The target is a Barstar (barnase inhibitor) domain-containing protein from Streptosporangiales.

Target sequence: MTAARPLPQWLTVSTGPAPAVIDGRACRTRAAFFEEAARVLRFPDYFGRNWDAFADSLSDATRAGTLTLVVEHAEDLLSAEPPEQFATLLSILAEAAHTGLTITLYADPDHEAPLRQRATEALT

Starting antibody Fv, numbered sequentially along each chain: VH: EVQLLESGGGLVQPGGSLRLSCAASGFTLRDSSMSWVRQAPGKGLEWVSAIRRNTGITYYADSVKGRFTISRDNSKNTLYLQMNSLRAEDTAVYYCARGRGGRLSSRGLWGRGTLVTVSS VL: QSVLTQPPSVSAAPGQKVTISCSGSSSILLVNDVSWYQQLPGTAPKLLIYDDDKRESGIPDRFSGSKSGTSATLGITGLQTGDEADYYCGTWSFIQNRSVFGGGTKLTVL

Predicted starting complex, target first:
Amino acid sequence: MTAARPLPQWLTVSTGPAPAVIDGRACRTRAAFFEEAARVLRFPDYFGRNWDAFADSLSDATRAGTLTLVVEHAEDLLSAEPPEQFATLLSILAEAAHTGLTITLYADPDHEAPLRQRATEALT
Amino acid sequence: EVQLLESGGGLVQPGGSLRLSCAASGFTLRDSSMSWVRQAPGKGLEWVSAIRRNTGITYYADSVKGRFTISRDNSKNTLYLQMNSLRAEDTAVYYCARGRGGRLSSRGLWGRGTLVTVSS
Amino acid sequence: QSVLTQPPSVSAAPGQKVTISCSGSSSILLVNDVSWYQQLPGTAPKLLIYDDDKRESGIPDRFSGSKSGTSATLGITGLQTGDEADYYCGTWSFIQNRSVFGGGTKLTVL
Repeated sequence: MTAARPLPQWLTVSTGPAPAVIDGRACRTRAAFFEEAARVLRFPDYFGRNWDAFADSLSDATRAGTLTLVVEHAEDLLSAEPPEQFATLLSILAEAAHTGLTITLYADPDHEAPLRQRATEALT
Repeated sequence: EVQLLESGGGLVQPGGSLRLSCAASGFTLRDSSMSWVRQAPGKGLEWVSAIRRNTGITYYADSVKGRFTISRDNSKNTLYLQMNSLRAEDTAVYYCARGRGGRLSSRGLWGRGTLVTVSS
Repeated sequence: QSVLTQPPSVSAAPGQKVTISCSGSSSILLVNDVSWYQQLPGTAPKLLIYDDDKRESGIPDRFSGSKSGTSATLGITGLQTGDEADYYCGTWSFIQNRSVFGGGTKLTVL
């Protein structure tokens, strides 16, 4: 078989995994976040729905290959929880970033500065 | 039978080194998060170190950072704790423990422990 | 100094019930799952409770766990002389990347 003709520059075919996309508006509580994360990241049925289980399952997902996570409306992510829950999430994501996770948080322009401050406080 | 067996404890002088071993049987060590937990005579439990299943990310208590190294040899199904620059306060029974379901928050399987005594 | 605080001792008569508390900060107990361990004299610890309130396989249902806010509780009903042991709470802190244990509680069955 000869090599296929190159595609136009405007068209890319990728074998890499599509980004996992979470709607922050569906994740205002810890419990709702675990449900959405399990669905989007395809965690197994026995997922324990606690931070230890999340860290463990996320680690397995990044071992299988590079993982890109996008959170839309991220101002709402864990917004109904005490700040320690968001800090715990970011600590787990930071460790996973060393093993193949990339993450992007999207917010409306009016929410960018508060979200940056919230993330900075959680990481300190 | 699923079990953990520690060895390598003994008497050592301050500033010395010792390597503890934990032989795992009945399960694959790499598939579990593993910990070393110590107990000084008449005292409570003190976490020392952990290694996360699969990824092998390691963690250390502040009191042992830079002196102790946790490692595993998957071909021998054995966990290790290399202890350098030992101090009197490191005197304890050292337990090897396996996390329940890969957890670092709970330890479902424990060895019988090995005694390390650091004394002149 | 333990970041998880337990009473140093508790006691009750055989057949009675007892509770053992474990308290800590929001960053430790509010967000992280608690486990409980029994250590009989001269033996290694044994897991009783994981994930705040789930019993390990083979543990009788007279042992129970619960957590409310920053306080976790181990309950033991129908006390037996064989329950005389040290009891520890423990957890993993994702924010600090460390495991923590309470100072331990000695249970005496009178």

All structures and effects on binding described here are computed rather than measured, and the predictions may be mistaken.

## Variant 1: light I95R

Light I95R leaves predicted affinity about the same. In CDR-L3, the isoleucine rests against target A87. The longer arginine keeps that contact and also forms hydrogen bonds to the backbone of target A122 and T124. Elsewhere, heavy I57 meets target T99 and light S26 leaves target E84. The added hydrogen bonds bring no net benefit, and the starting design remains the best so far.

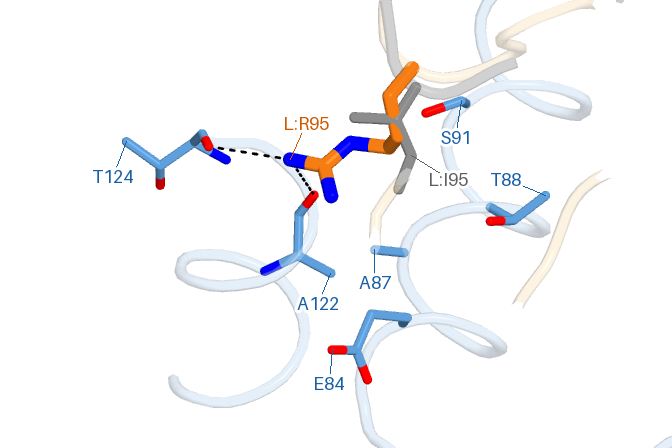
Light I95R near target A87, A122 and T124, with the old side chain in gray, the new one in orange and target residues in blue. These views use one predicted model apiece and draw its polar contacts as dashes; the text goes by what most predictions agree on, which may be fewer bonds.

## Variant 2: heavy R30M

With heavy R30M, the design is about as likely to bind, by the model. Neither arginine nor methionine holds a lasting contact with the target from this CDR-H1 position, which probably explains why removing the charge matters so little. The change is not kept.

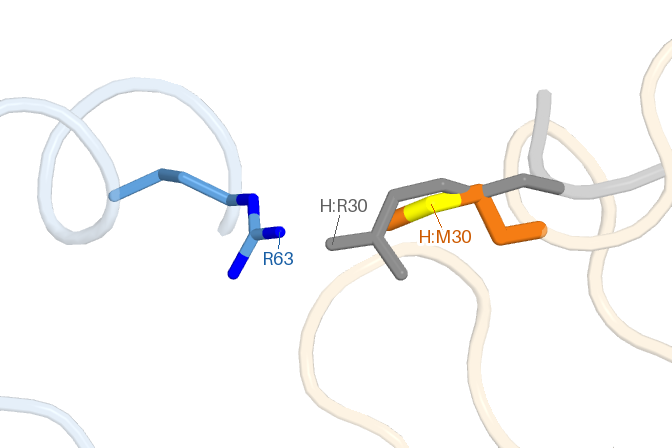
Heavy R30M, shown with target R63.

## Variant 3: heavy Y59Q + light D51H + light I95G

Heavy Y59Q + light D51H + light I95G is predicted to diminish binding greatly. Beforehand, heavy Y59 in CDR-H2 lies against target E95 and hydrogen-bonds to it, light D51 in CDR-L2 hydrogen-bonds to target N50, and light I95 touches target A87. Afterwards, the model cannot place the antibody reliably, so the new contacts are unknown. Disturbing several loops at once may remove too much support, but no single change can be blamed, and none is kept.

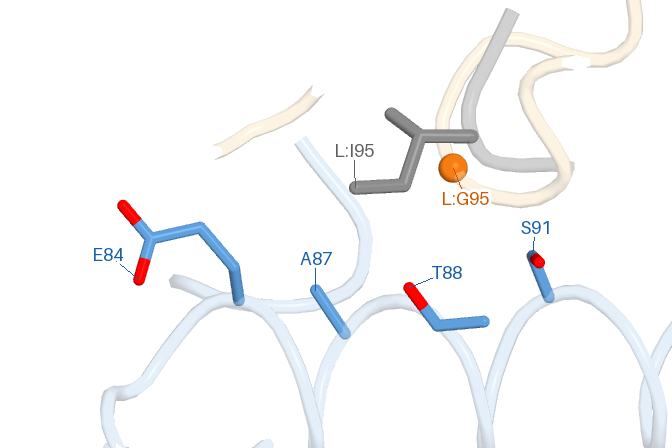
Light I95G beside target E84, A87, T88 and S91.

## Variant 4: heavy I57L + heavy R103E + light S27I

Predicted affinity is essentially unchanged by heavy I57L + heavy R103E + light S27I. Leucine at heavy 57 in CDR-H2 preserves the contact with target E95, and isoleucine at light 27 in CDR-L1 settles against target E84, which serine only grazes. In CDR-H3, heavy E103 touches target D52 as the arginine does, but brings two negative charges together. Heavy N54 gains a hydrogen bond to target S59, while light D33 loses its bond to target N50. Gains and losses may cancel, and the starting design stays.

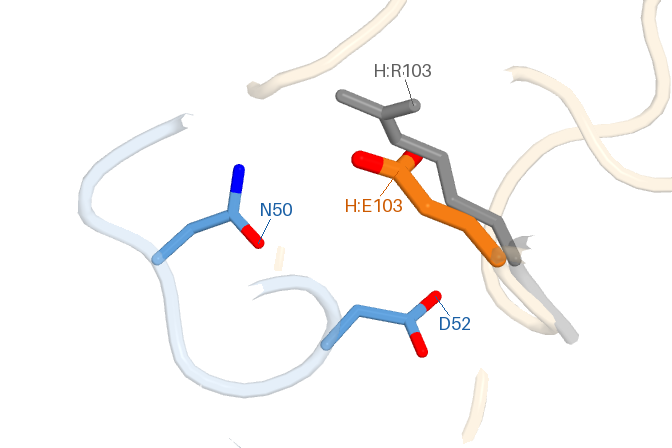
Heavy R103E next to target N50 and D52.

## Variant 5: heavy R103Q + light D33V + light F94V

Heavy R103Q + light D33V + light F94V is predicted to boost binding. Heavy Q103 gives up the arginine's contact with target D52 and finds no stable partner. Light V33 in CDR-L1 still lies against target N50, without the aspartate's hydrogen bond. In CDR-L3, light V94 retains the phenylalanine's contacts with target W51, D52 and I92, but no longer reaches target A55 or T88. Heavy R52 also takes over the salt bridge to target D56 from heavy R53.

Removing an aspartate near an acidic surface may help, as may a more compact hydrophobic side chain, but this variant cannot separate the effects. All three changes are carried forward in the best design so far.

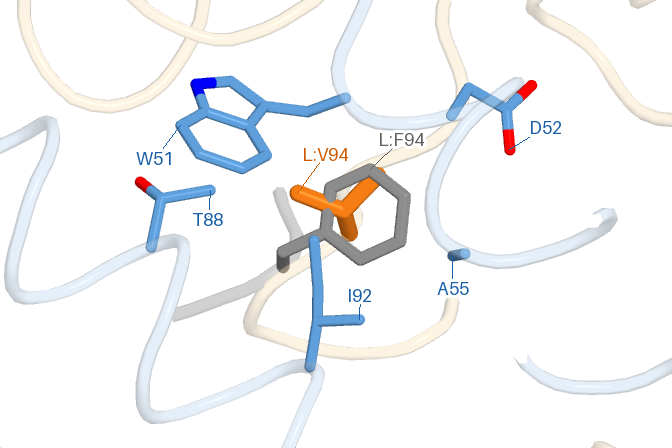
Light F94V among target W51, D52, A55, T88 and I92.

## Variant 6: heavy R52I

Heavy R52I gives a far poorer predicted binder. In the best design so far, this CDR-H2 arginine lies along target A55 and S59 and forms salt bridges with target D56 and E95. With isoleucine, no dependable binding arrangement emerges. A short, branched, uncharged side chain presumably lacks the reach and charge that suit these acidic helices, and the arginine stays.

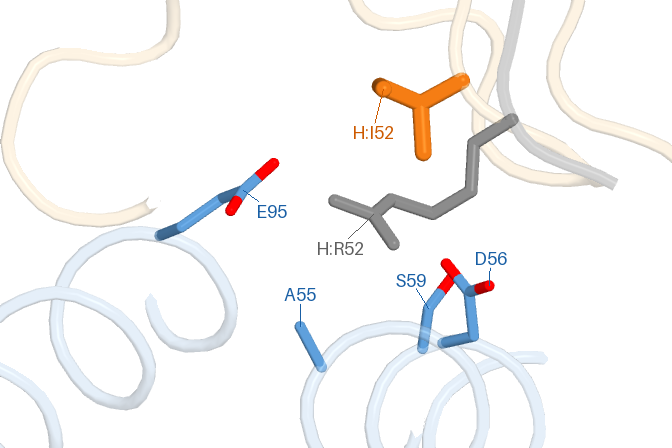
Heavy R52I with target A55, D56, S59 and E95.

## Variant 7: heavy S33T

Predicted affinity is higher with heavy S33T. Serine and threonine both only brush target D56 from CDR-H1, so direct contact does not explain the gain. Around them, heavy R53 gains a hydrogen bond to target Y46 and recovers its salt bridge with target D56, and heavy Q103 hydrogen-bonds to target N50. Heavy R52 meanwhile loses its salt bridges to target D56 and E95. The extra methyl group may adjust how the neighbouring loops sit. This variant becomes the best design so far.

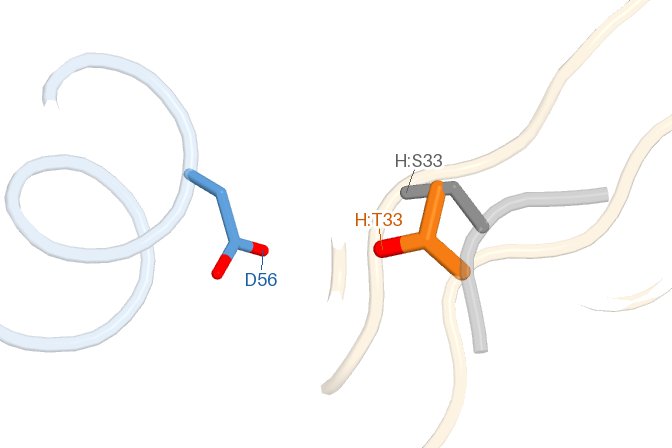
Heavy S33T near target D56.

## Variant 8: light V33D

Light V33D, which restores the starting residue, makes the design less likely to bind, by the model. Valine simply rests against target N50, whereas aspartate adds a hydrogen bond to it and a salt bridge with target R30. These interactions may not repay the cost of stripping water from a carboxylate. Valine is retained, and the reversal suggests that light D33V contributes to the gain in variant 5.

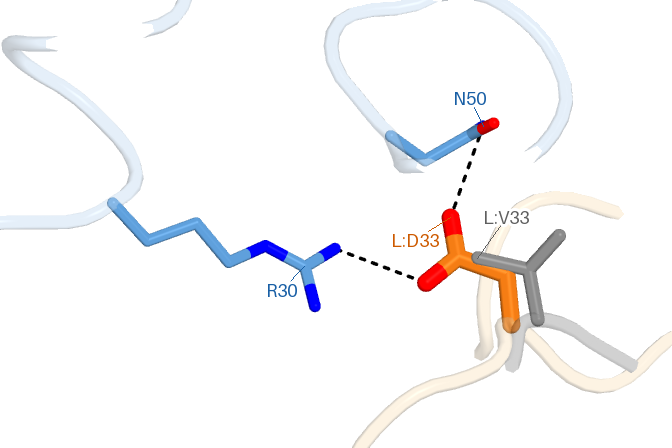
Light V33D alongside target R30 and N50.

## Variant 9: light W92Q

Light W92Q is predicted to diminish binding sharply. The CDR-L3 tryptophan sits against target D52, and so does the glutamine, although heavy Q103 loses its own contact with that residue. The broad, rigid ring may fill space and support neighbouring loops in a way that a flexible amide cannot. Tryptophan is kept.

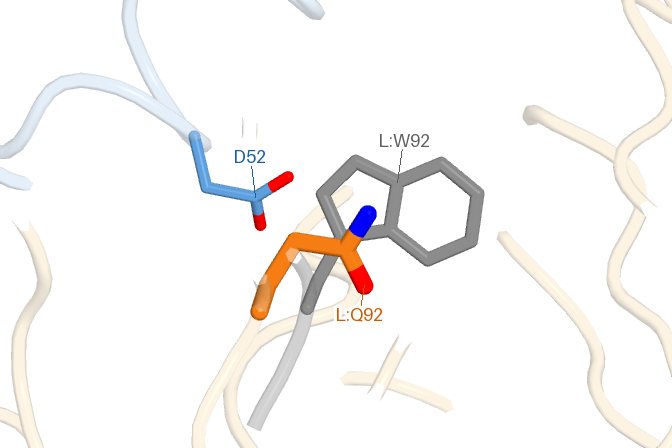
Light W92Q beside target D52.

## Variant 10: light W92Y

Light W92Y yields a poorer predicted binder, though the loss is smaller than with glutamine. Tyrosine also keeps the contact with target D52, but CDR-H2 loses some of its hold, including the hydrogen bond from heavy T55 to target S59. An aromatic ring seems to replace tryptophan in part, with the larger indole fitting best. The change is dropped.

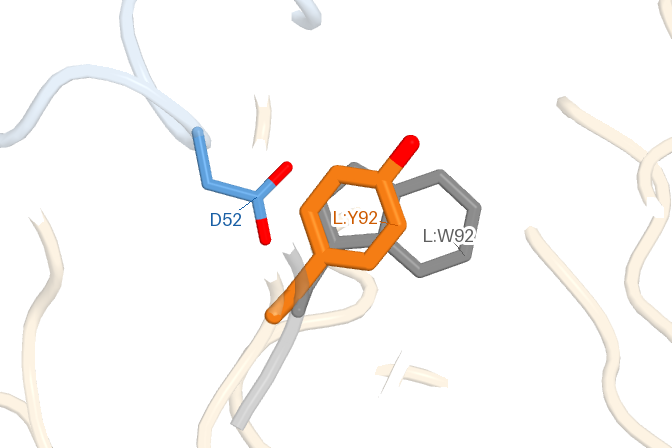
Light W92Y beside target D52.

## Variant 11: heavy L104A

Predicted affinity is lower with heavy L104A. This CDR-H3 residue hydrogen-bonds to target D52 through its backbone, and alanine preserves that bond. The losses lie in CDR-H2, where heavy R52, R53 and N54 fit less closely against target A55, D60 and R63, respectively. The bulk of leucine may therefore help to shape the binding site indirectly, and it is retained.

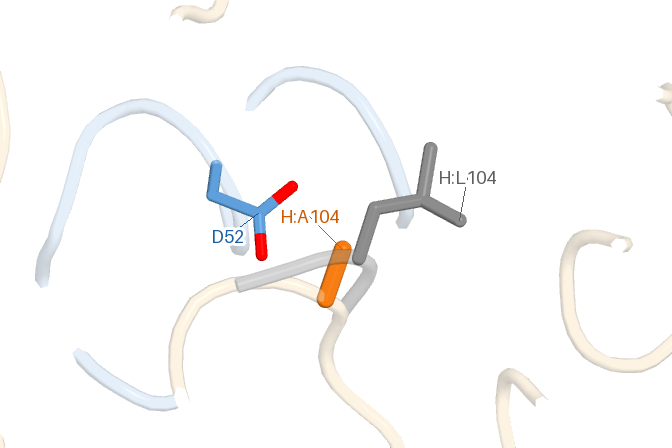
Heavy L104A, shown with target D52.

## Variant 12: heavy R53D

By the model, heavy R53D makes the antibody far less likely to bind. The arginine forms salt bridges with target D56 and D60, a helical turn apart, and hydrogen-bonds to target Y46. Aspartate loses all of these and sets its negative charge close to target D56. Exchanging attraction for repulsion is the likely cause, and the change is discarded.

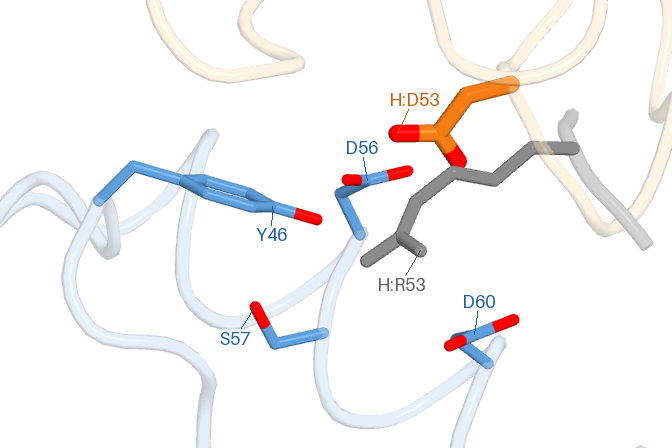
Heavy R53D facing target Y46, D56, S57 and D60.

## Variant 13: heavy I57T + heavy Q103E + heavy L104F

Heavy I57T + heavy Q103E + heavy L104F is about as good a predicted binder as the best design so far. Heavy T57 loses the isoleucine's contact with target T99 and only skims target E95. Heavy E103 keeps the glutamine's hydrogen bond to target N50 and its contacts with target D52 and A53, despite the neighbouring like charge. Heavy F104 preserves the backbone bond to target D52, and its bulk may stand in for that of leucine. None of the changes is adopted.

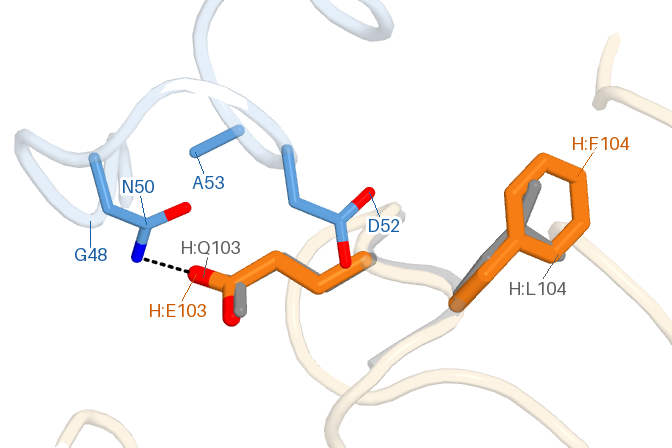
Heavy Q103E + heavy L104F near target G48, N50, D52 and A53.

## Variant 14: heavy I57T + heavy Q103E + light I95R

Heavy I57T + heavy Q103E + light I95R is predicted neither to boost nor to diminish binding appreciably. Heavy T57 makes only glancing contact with target E95 and T99. Heavy E103 stays against target D52 and A53, again pairing like charges, but here lacks the hydrogen bond to target N50. Light R95 touches target A87 as well as the isoleucine's partner, target T88. These positions appear fairly tolerant, and the best design so far is unchanged.

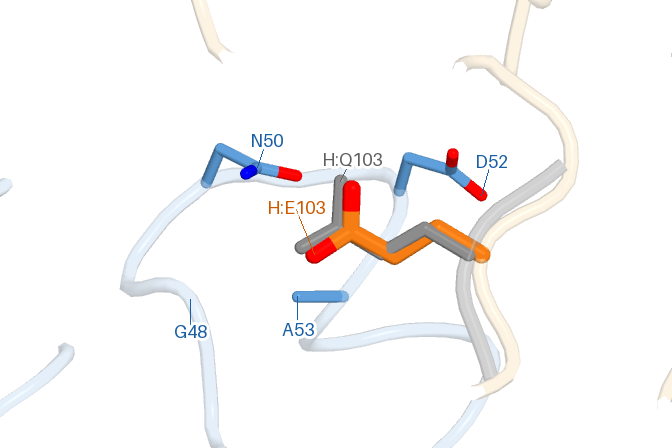
Heavy Q103E with target G48, N50, D52 and A53.

## Variant 15: heavy G101H + heavy G102P + light I95Y

Predicted affinity is much lower with heavy G101H + heavy G102P + light I95Y. Both CDR-H3 glycines lie at the edge of contact with target D56. Heavy H101 finds no lasting partner, and heavy P102 presses against target Y46, which loses its hydrogen bond from heavy R53. Light Y95 trades target T88 for target A87 and a hydrogen bond to the backbone of target T124. The loop may need small, flexible glycines, although no variant tests them alone. All three changes are set aside.

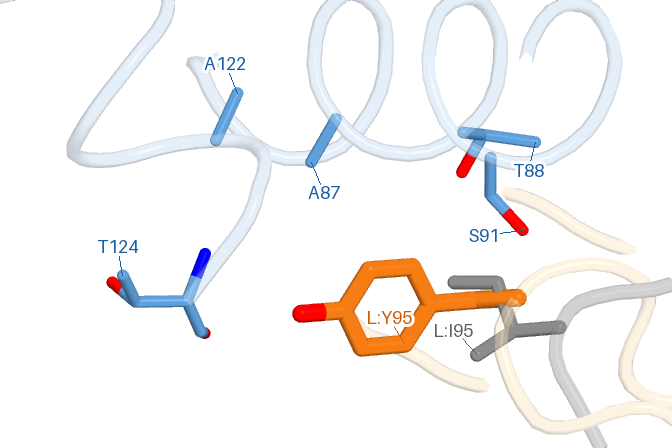
Light I95Y among target A87, T88, S91, A122 and T124.

## Variant 16: heavy S105Y

Heavy S105Y makes a much poorer predicted binder. This CDR-H3 serine hydrogen-bonds to target D52 through both its backbone and its side chain. Tyrosine stays in contact and keeps the backbone bond, but loses the side-chain bond. Its hydroxyl probably sits too far out to reach the carboxylate, and its ring may crowd the site. Serine stays.

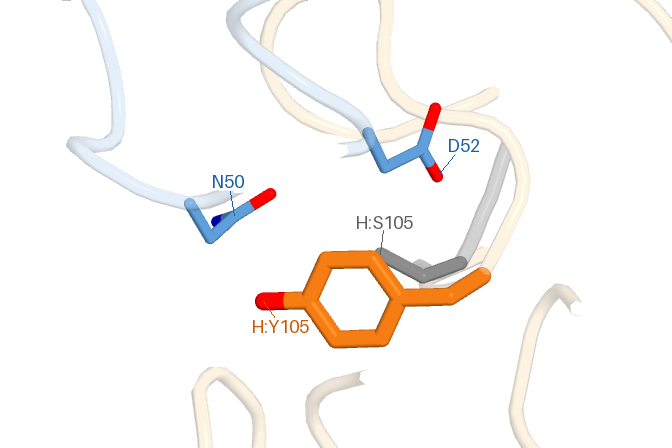
Heavy S105Y next to target N50 and D52.

## Variant 17: light V31H

Light V31H leaves the design about equally likely to bind, by the model. Valine in CDR-L1 touches target T88, whereas histidine lies against target E84 and hydrogen-bonds to target Q85. One set of contacts seems to replace another of similar value, and the change is not carried forward.

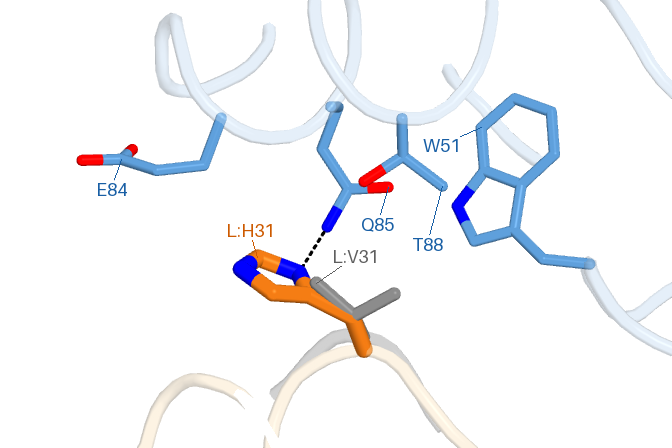
Light V31H near target W51, E84, Q85 and T88.

## The final design and what the predictions favor

The best design overall is variant 7, which carries heavy S33T + heavy R103Q + light D33V + light F94V. It is a far better predicted binder than the starting antibody, and its interface is modelled with confidence.

Final sequence: VH: EVQLLESGGGLVQPGGSLRLSCAASGFTLRDSTMSWVRQAPGKGLEWVSAIRRNTGITYYADSVKGRFTISRDNSKNTLYLQMNSLRAEDTAVYYCARGRGGQLSSRGLWGRGTLVTVSS VL: QSVLTQPPSVSAAPGQKVTISCSGSSSILLVNVVSWYQQLPGTAPKLLIYDDDKRESGIPDRFSGSKSGTSATLGITGLQTGDEADYYCGTWSVIQNRSVFGGGTKLTVL

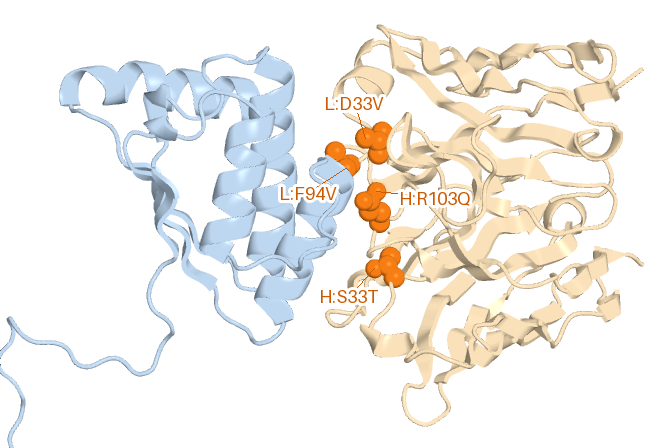
The whole final complex, with the target in pale blue, the antibody in pale orange and the side chains that differ from the start as orange spheres.

The predictions favor a binder that meets this target's acidic helical surface with arginines in CDR-H2. Heavy R53 pairs with target D56 and D60, and arginine is preferred at heavy 52, although its salt bridges vary between designs. Around target D52, they favor a small hydrogen-bonding serine at heavy 105, a bulky residue at heavy 104 and tryptophan at light 92. Valine is preferred to aspartate at light 33, beside target N50, and threonine to serine at heavy 33.

Support is less direct for light V94 against target W51 and I92, heavy Q103 and light D51 at target N50, heavy Y59 at target E95, and the glycines at heavy 101 and 102, because these positions change only in combination. Heavy 30, 57 and 103 and light 31 and 95 accept some substitutions with little net effect. The predictions argue against placing an acid opposite target D56, shrinking light 92 or heavy 104, or putting a large ring at heavy 105, and they do not reward extra hydrogen bonds or salt bridges for their own sake.